# A helical minibinder against a Saccharothrix anti-anti-sigma factor

The target is an anti-anti-sigma factor from Saccharothrix, or possibly one domain of it.

Target sequence: MNGVPEQHSPLSTRCRCEVRQGNARACIAVTGEIDLSNAEELARVVVDALRVHRPQRLRLDLDGVTFLGAAGARALLQGRIEADREGCALEIGSAGTRVEKVLALCGVRADPLPSGVRSGSV

Starting binder, 79 residues: SIKEELAELLLRIIKKIFEKIENGDEDAEDDISLAVSFVYDYLIAKGNPELIREFRYLVKKTKNKKEILEAFIKILREA

Here is the predicted structure of the unmutated complex.
């Protein structure tokens, strides 16, 4: 860039879906910085993909994400909840080192709770 | 509201970190540093520069990062 100050990377998503031997699989590639300003858009993209394609598996590739704040992590958690509701296996694919730490701390990675943990508080 | 949901997420993260500390988990210090950065992100999103300045001063003044997170919890409960 010709000395232009840094710009925020806008949220960009690409969704691909294919069917192999009766199994629908979708992949969403996410690029940009995810904060409060666009986290709801990300959540909507994930939910729309689940509803439109009804995949058995959904992969989120986050290697293009350069920043993931708490709002972005919340949006991904909402996506996991909806995927579970739809019976879809959500998989978090590639992510950078910093983003991986955010995913782990916020509990976004798909490790189900052990059977001895109470999960249904009223 | 989205800001209330973010505050709830932060409280859950901080409680998880404190549980790690009680269990002797050696990587809790890295989690603490990341959680402090999340507090900054939250305060920036909230758009209150006076709170950001106050929190930055607290971080600079306080050597024990666990105490920083405890102070943030108190701020959240009063806001």
């Amino acid at each position: 860039m010709n000395g232009v100050p840094e710009q925020h990377s806008p949220l960009s998503t690409r969704c691909r879906c294919e069917v192999r031997q009766g199994n629908a699989r979708a992949c969403i590639a996410v690029t940009g910085e995810i904060d409060l300003s666009n986290a709801e858009e990300l959540a909507r993209v994930v939910v729309d993909a689940l509803r439109v394609h009804r995949p058995q598996r959904l992969r989120l590739d986050l290697d293009g994400v350069t920043f993931l704040g708490a709002a972005g992590a919340r949006a991904l958690l909402q996506g996991r909840i909806e995927a579970d509701r739809e019976g879809c296996a959500l998989e978090i694919g590639s992510a950078g080192t910093r983003v991986e730490k955010v995913l782990a701390l916020c509990g976004v990675r798909a490790d189900p709770l052990p059977s001895g943990v109470r999960s249904g508080s009223v | 509201s989205i800001k209330e949901e973010l505050a709830e997420l932060l409280l859950r993260i901080i409680k998880k970190i404190f549980e790690k500390i009680e269990n002797g988990d050696e990587d809790a210090e890295d989690d603490i540093s990341l959680a402090v950065s999340f507090v900054y992100d939250y305060l920036i999103a909230k758009g209150n520069p006076e709170l950001i300045r106050e929190f930055r001063y607290l971080v600079k003044k306080t050597k024990n990062k666990k105490e920083i997170l405890e102070a943030f919890i108190k701020i959240l409960r009063e806001a």

The site centres on two helical stretches of the target, one running from A70 to Q78 and the other from K101 to C106, with loops around them. Its surface combines small and hydrophobic residues with the positively charged R74 and K101.

The binder meets this surface with two helices. From helix 1, E5 forms a salt bridge with target R74, L6 and L9 lie over the region of target A70, and I13 rests on target L105 and C106. From helix 2, D31, L34 and F38 cover the target's K101 to C106 stretch, while A45 touches target L36.

All structures and outcomes here are computed, not measured, and the effect of each replacement is inferred from a model of the complex. Each step modifies the template, meaning the best design so far, and is compared with it.

## The contact faces of helices 1 and 2

The first step is L6F, at a helix 1 leucine that packs against target A70 and A71. The model predicts impaired binding, and the template stays as it is. The variant has no reliable placement on the target, so its contacts cannot be described. A rigid aromatic ring may be too bulky to lie where the leucine lies.

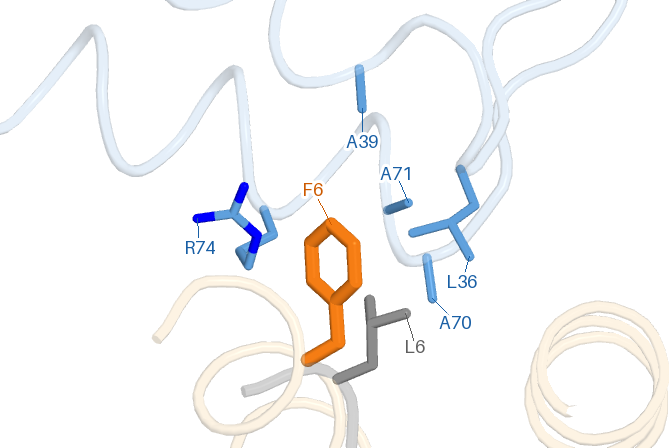
L6F laid onto the earlier design's pose near target A70, A71 and R74, with the old side chain in gray, the new one in orange and target residues in blue. Only one of the repeated predictions is pictured each time, with dashes for its possible hydrogen bonds; the discussion ignores those that don't recur across predictions.

Next, I13V is examined, at a binder residue resting on target L105 and C106. Predicted binding is enhanced, and V13 enters the template. Valine touches the same target residues with one carbon fewer. The contacts alone do not explain the gain, but a shorter side chain may let the helix settle more comfortably against the target.

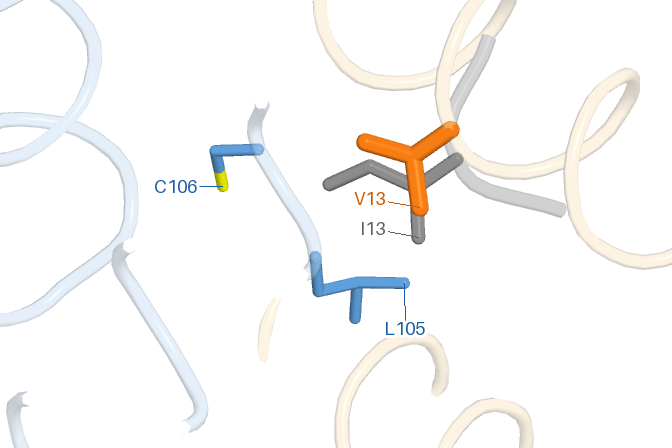
I13V beside target L105 and C106.

L34D puts a carboxylate on helix 2, where the leucine lies against target K101 and L105. Against the template, this is predicted to make a poorer binder, and L34 is retained. The aspartate forms salt bridges with target R98 and K101 and still touches L105, but binder I17 loses its contact with L105. Exposed ion pairs compete with water, and here they apparently fail to repay the loss of hydrophobic packing.

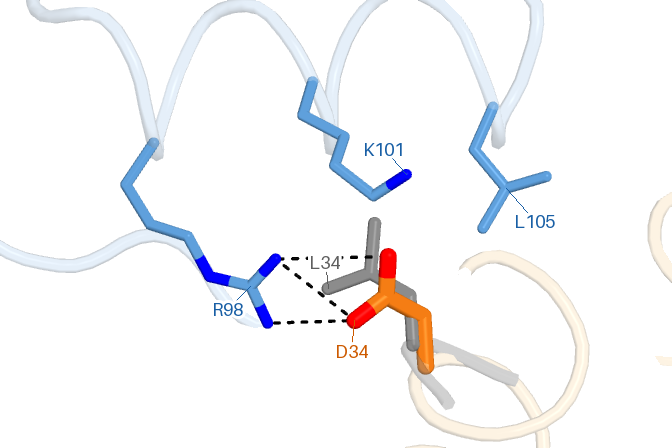
L34D with target R98, K101 and L105.

D41E lengthens an acidic residue of helix 2 that only grazes target G69 and A70. The model indicates improved binding, and E41 is carried forward. The glutamate packs against G69 and A70 and hydrogen-bonds to the backbone of target A70 and A71. These residues lie at the start of a helix, where backbone NH groups lack their usual partners and favor a nearby negative charge. The extra methylene probably brings the carboxylate within reach of them.

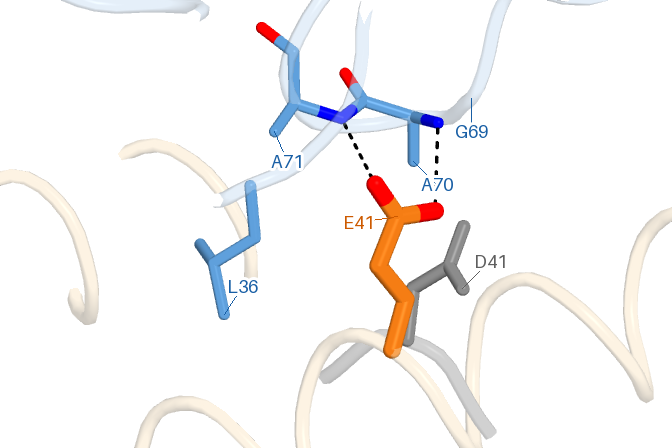
D41E with target L36, G69, A70 and A71.

The step L34I returns to the binder leucine on target K101 and L105. Predicted binding is essentially unaffected, so the template keeps leucine. Isoleucine holds both contacts and also touches target V102. Taken with the aspartate result, this suggests that hydrophobic character matters more at position 34 than exact shape.

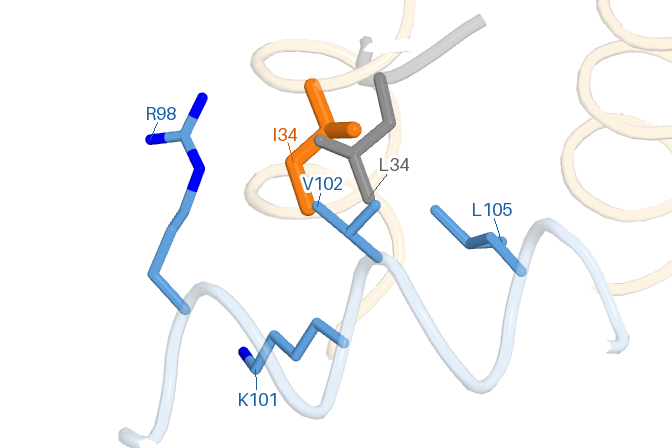
L34I with target K101, V102 and L105.

## Helix 1 and the loops around the site

L6M and R12F are made together. In the template, binder L6 packs against target A70, A71 and R74, while binder R12 makes only glancing contact with target L77. The pair is predicted to give a better binder, and both replacements join the template.

M6 touches only target A71, and binder K16 loses a hydrogen bond to the backbone of target L105. F12, however, lies against target C106, G107, P114 and V117. A flat ring suits such a patch, since it can rest on proline and approach the backbone closely at glycine. This new packing is a plausible source of the gain, although the step cannot separate the two replacements.

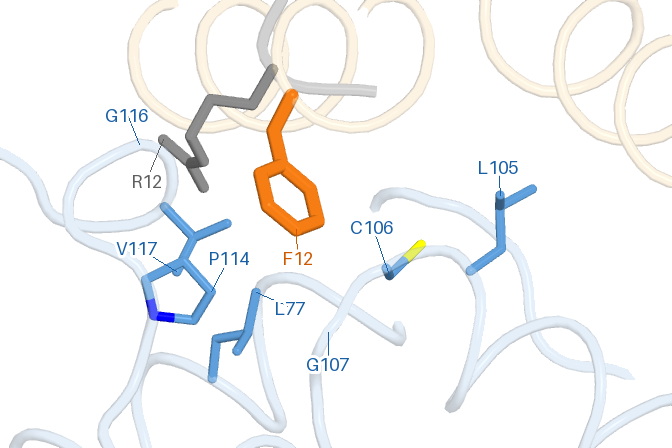
R12F with target L77, C106, G107, P114 and V117.

Another double step combines E8Q and E41K. Binder E8 only brushes target G116 and S119, whereas binder E41 packs on target G69 and A70 and bonds to the backbone of A70 and A71. The model predicts severely impaired binding, and neither replacement is kept. No dependable pose emerges. Lysine cannot accept hydrogen bonds from backbone NH groups, and its charge is unfavorable at the start of a helix. That makes E41K the likelier cause, though E8Q may contribute.

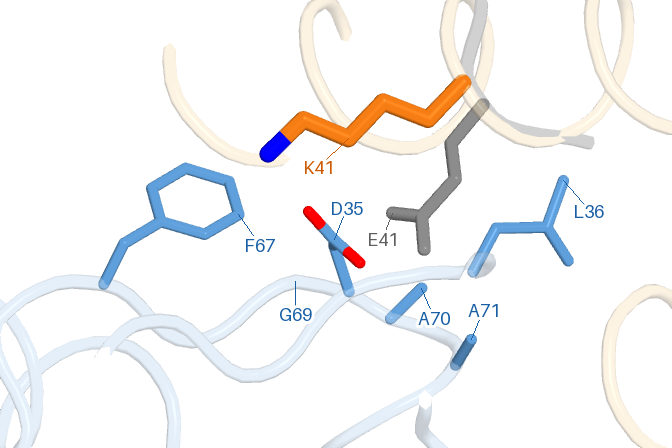
E41K laid onto the earlier design's pose, near target D35, L36, G69, A70 and A71.

E5Q and E8R are examined next, replacing the binder glutamate paired with target R74 and the one that skims target G116 and S119. Predicted binding is about the same, and the template is unchanged. Q5 packs against R74 and makes a hydrogen bond in place of the salt bridge, and binder M6 also comes into contact with R74. R8 hardly reaches G116. Unless the two effects cancel, neither negative charge seems essential.

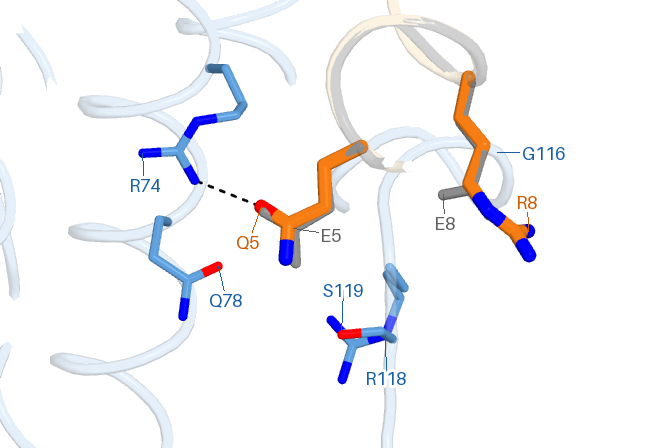
E5Q and E8R with target R74, Q78, G116 and S119.

F12I removes the binder ring that lies on target C106, G107, P114 and V117. The variant is predicted to be a poorer binder, so F12 stays. Isoleucine makes no persistent contact with the target, and the return of the hydrogen bond from binder K16 to the backbone of target L105 does not make up for this. With M6 held constant, the comparison shows that phenylalanine contributes something isoleucine cannot, probably reach and a broad face.

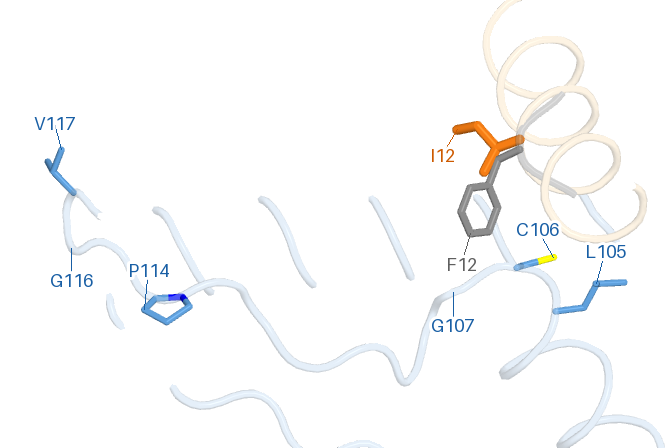
F12I with target C106, G107, P114 and V117.

## Helix 1 along target R74 and C106

L9I alters the branching of a binder residue that spans target A70, R74 and C106. The model points to impaired binding, and the leucine is kept. I9 retains R74 and C106 and picks up target L77, but loses A70. Isoleucine branches at the β-carbon, next to the backbone, which may distribute its bulk less suitably and is also less favorable in a helix.

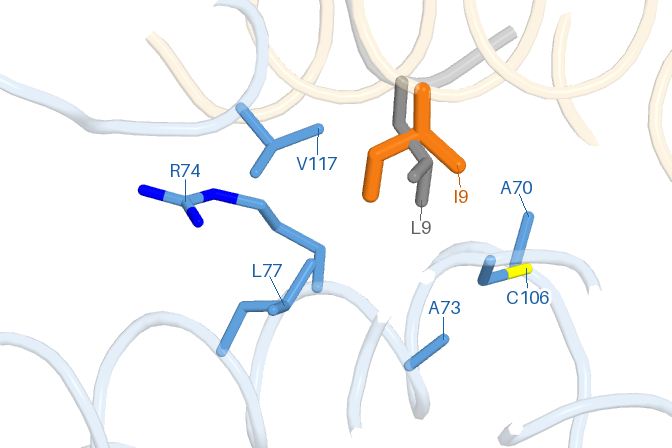
L9I with target A70, R74, L77 and C106.

E5I places a hydrophobic residue where the binder glutamate packs against target R74 and forms a salt bridge with it. Predicted binding is diminished, and E5 remains. Isoleucine still touches R74 but offers it no polar partner. Binder I2 also loses contact with R74, and binder F38 with target G69, suggesting that the effect spreads beyond the replaced residue.

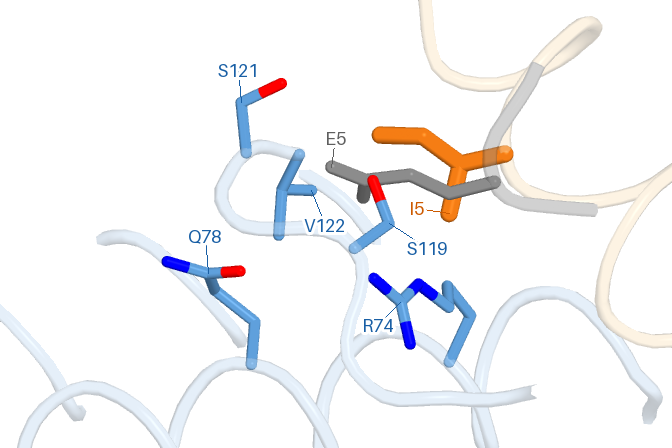
E5I with target R74, Q78 and S119.

E5K reverses the charge of the same binder residue, the salt-bridge partner of target R74. The binder is predicted to be about as good as the template, which is left in place. K5 packs along R74 and hydrogen-bonds to target Q78. Meanwhile binder E8 takes over the salt bridge with R74 and packs against target G116 and V117. A neighbor one helical turn away thus appears able to compensate, and position 5 seems to need a long polar side chain more than a particular charge.

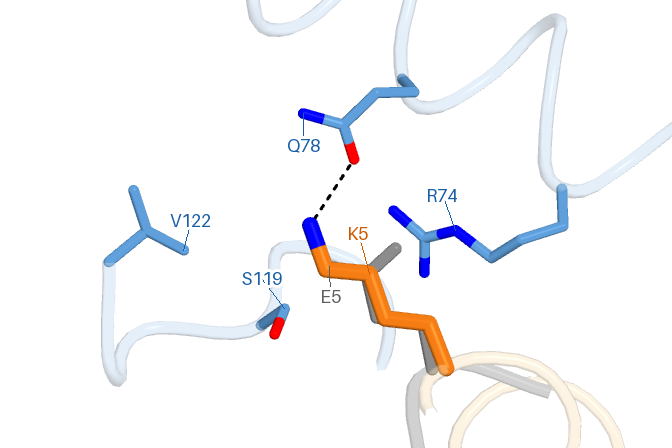
E5K with target R74 and Q78.

V13L enlarges the binder residue seated on target L105 and C106. The model predicts greatly impaired binding, and valine is retained. Leucine touches L105 but no longer C106. On helix 2, the salt bridge to target K101 passes from D30 to D31, and A45 loses target L36. Binder K20 also comes close to the like charge of target K101. These scattered changes suggest that leucine fits poorly and shifts the whole binder. The predicted order of valine, then isoleucine, then leucine is consistent with a tight space that favors a compact, β-branched residue.

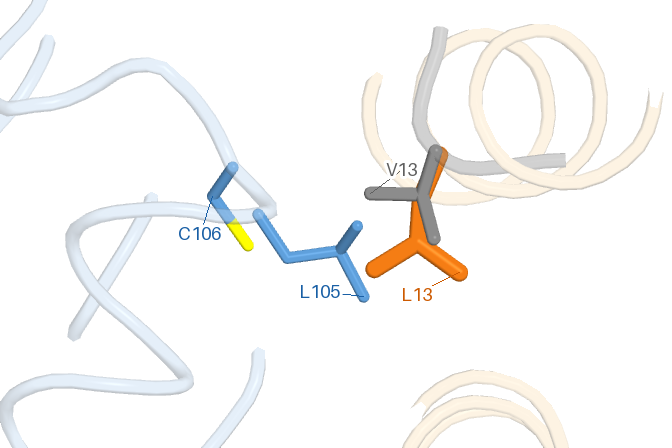
V13L beside target L105 and C106.

The next step, L9V, shortens the binder leucine lying across target A70, R74 and C106. Predicted binding is diminished, and the template keeps L9. Valine holds R74 and C106 but, like isoleucine, misses A70. The β-branching that seems to suit position 13 appears unsuitable just one turn away.

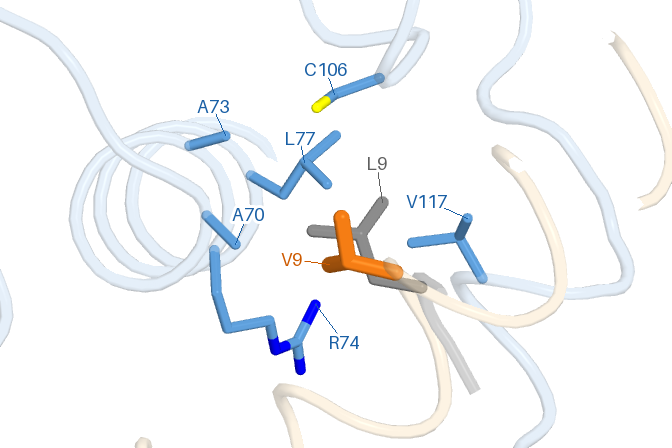
L9V with target A70, R74 and C106.

L9H and L10I are introduced together. Binder L9 contacts target A70, R74 and C106, while L10 lies at the limit of contact with A70. The pair is predicted to leave binding much as it was, and is not adopted. H9 packs against target A73, R74, L77 and C106 and hydrogen-bonds to the backbone of C106. I10 now packs on A70, while binder F12 loses C106. Gains and losses may balance, with I10 covering the alanine that position 9 gives up, but neither replacement is tested alone.

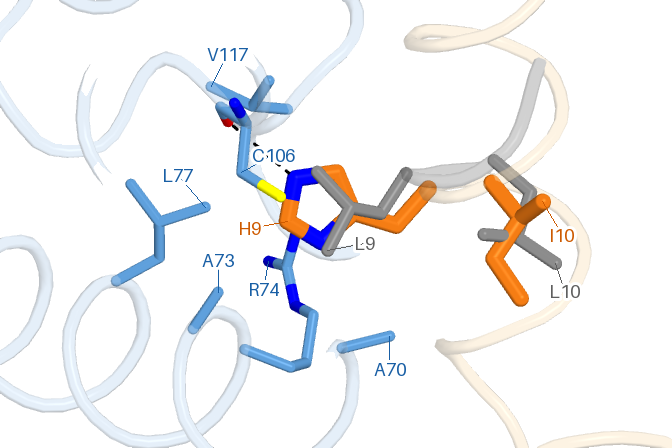
L9H and L10I with target A70, A73, R74, L77 and C106.

E5Q is now made by itself, removing the charge from the binder residue paired with target R74. The model indicates unaltered binding, so E5 stays in the template. Glutamine again packs against R74 and hydrogen-bonds to it, and binder E8 gains contact with target G116. A neutral hydrogen bond appears to serve about as well as the salt bridge.

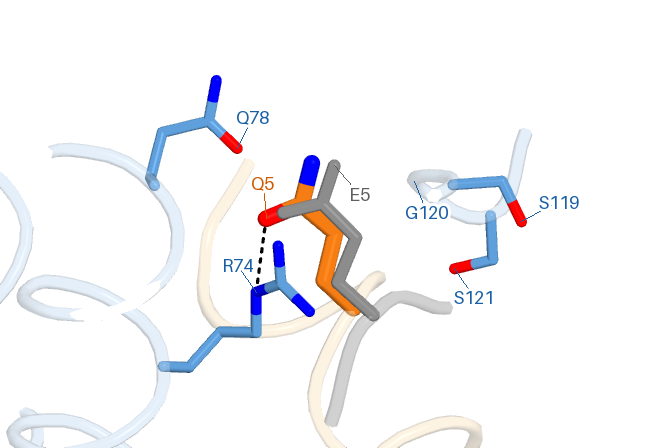
E5Q with target R74 and Q78.

## Binder residues beside target A70

L10K replaces a binder leucine that scarcely touches target A70. Predicted binding is sharply diminished, and L10 is kept. The model finds no convincing pose, and so slight an original contact does not explain so large an effect. The leucine may support the packing between the binder's own helices, a role that isoleucine could fill but a charged lysine could not.

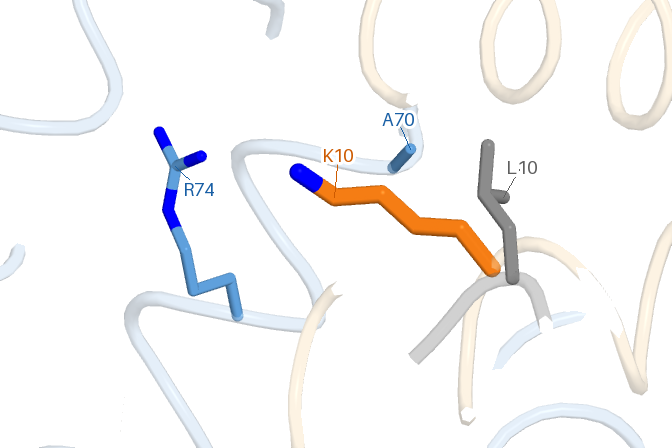
L10K near target A70 and R74.

F38W enlarges the helix 2 ring that covers target G69, A70, V102 and C106. Against the template, it is predicted to give a poorer binder, and F38 is retained. Tryptophan keeps those contacts and adds target L105, and binder D31 gains a salt bridge with target K101. However, binder L34 loses L105. Binder E41 loses its packing on target G69 and its bond to the A70 backbone, and instead packs on target L36 and bonds to its backbone. The larger ring probably gains its extra surface by displacing well-placed neighbors.

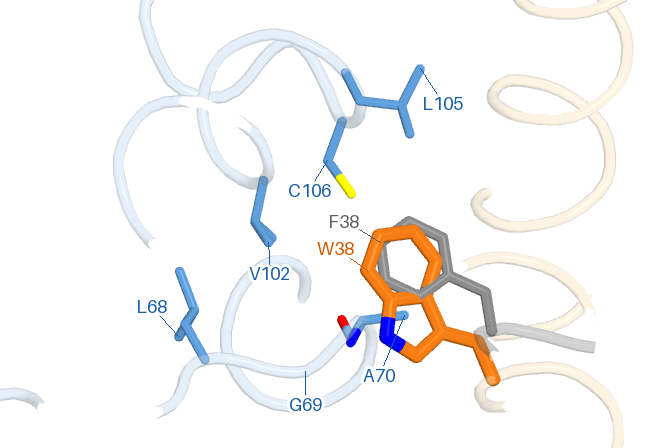
F38W with target G69, A70, V102, L105 and C106.

## The resulting complex

The best design carries L6M, R12F, I13V and D41E. It is predicted to bind far better than the starting design, and its interface is modelled with confidence.

Final binder: SIKEEMAELLLFVIKKIFEKIENGDEDAEDDISLAVSFVYEYLIAKGNPELIREFRYLVKKTKNKKEILEAFIKILREA

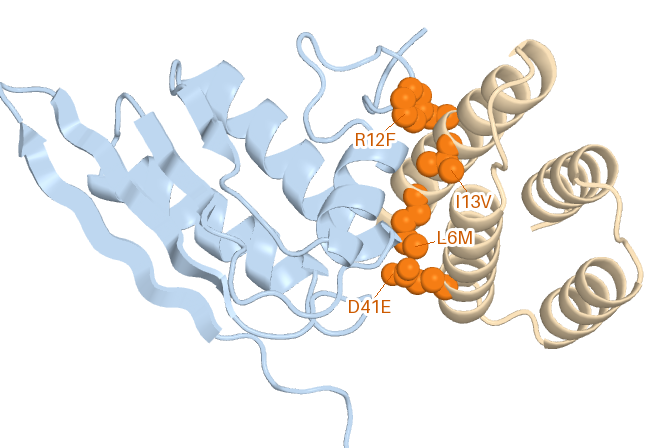
The whole final complex, with the target in pale blue, the binder in pale orange and the side chains that differ from the start as orange spheres.

## What the target wants from a binder

The predictions favor a hydrophobic centre with closely matched side chains. Binder position 13 does best with a compact valine on target L105 and C106. Position 9 suits leucine, which spans target A70, R74 and C106, although histidine is tolerated alongside I10. Phenylalanine is favored at position 12, against target P114 and its surroundings, and at position 38, between target A70 and V102. Position 34 accepts leucine or isoleucine, and position 6 accommodates leucine or methionine.

Among the polar positions, the predictions favor glutamate at 41, long enough to reach the backbone of target A70 and A71. Position 5, beside target R74, accepts glutamate, glutamine or lysine.

The models argue against extra bulk at positions 6, 13 and 38, β-branching at 9, and isoleucine at 5 or 12. They also disfavor aspartate at 34, lysine at 10 and probably lysine at 41. On this surface, an added salt bridge or a larger side chain is not expected to help if it disturbs the packing and backbone hydrogen bonds already in place.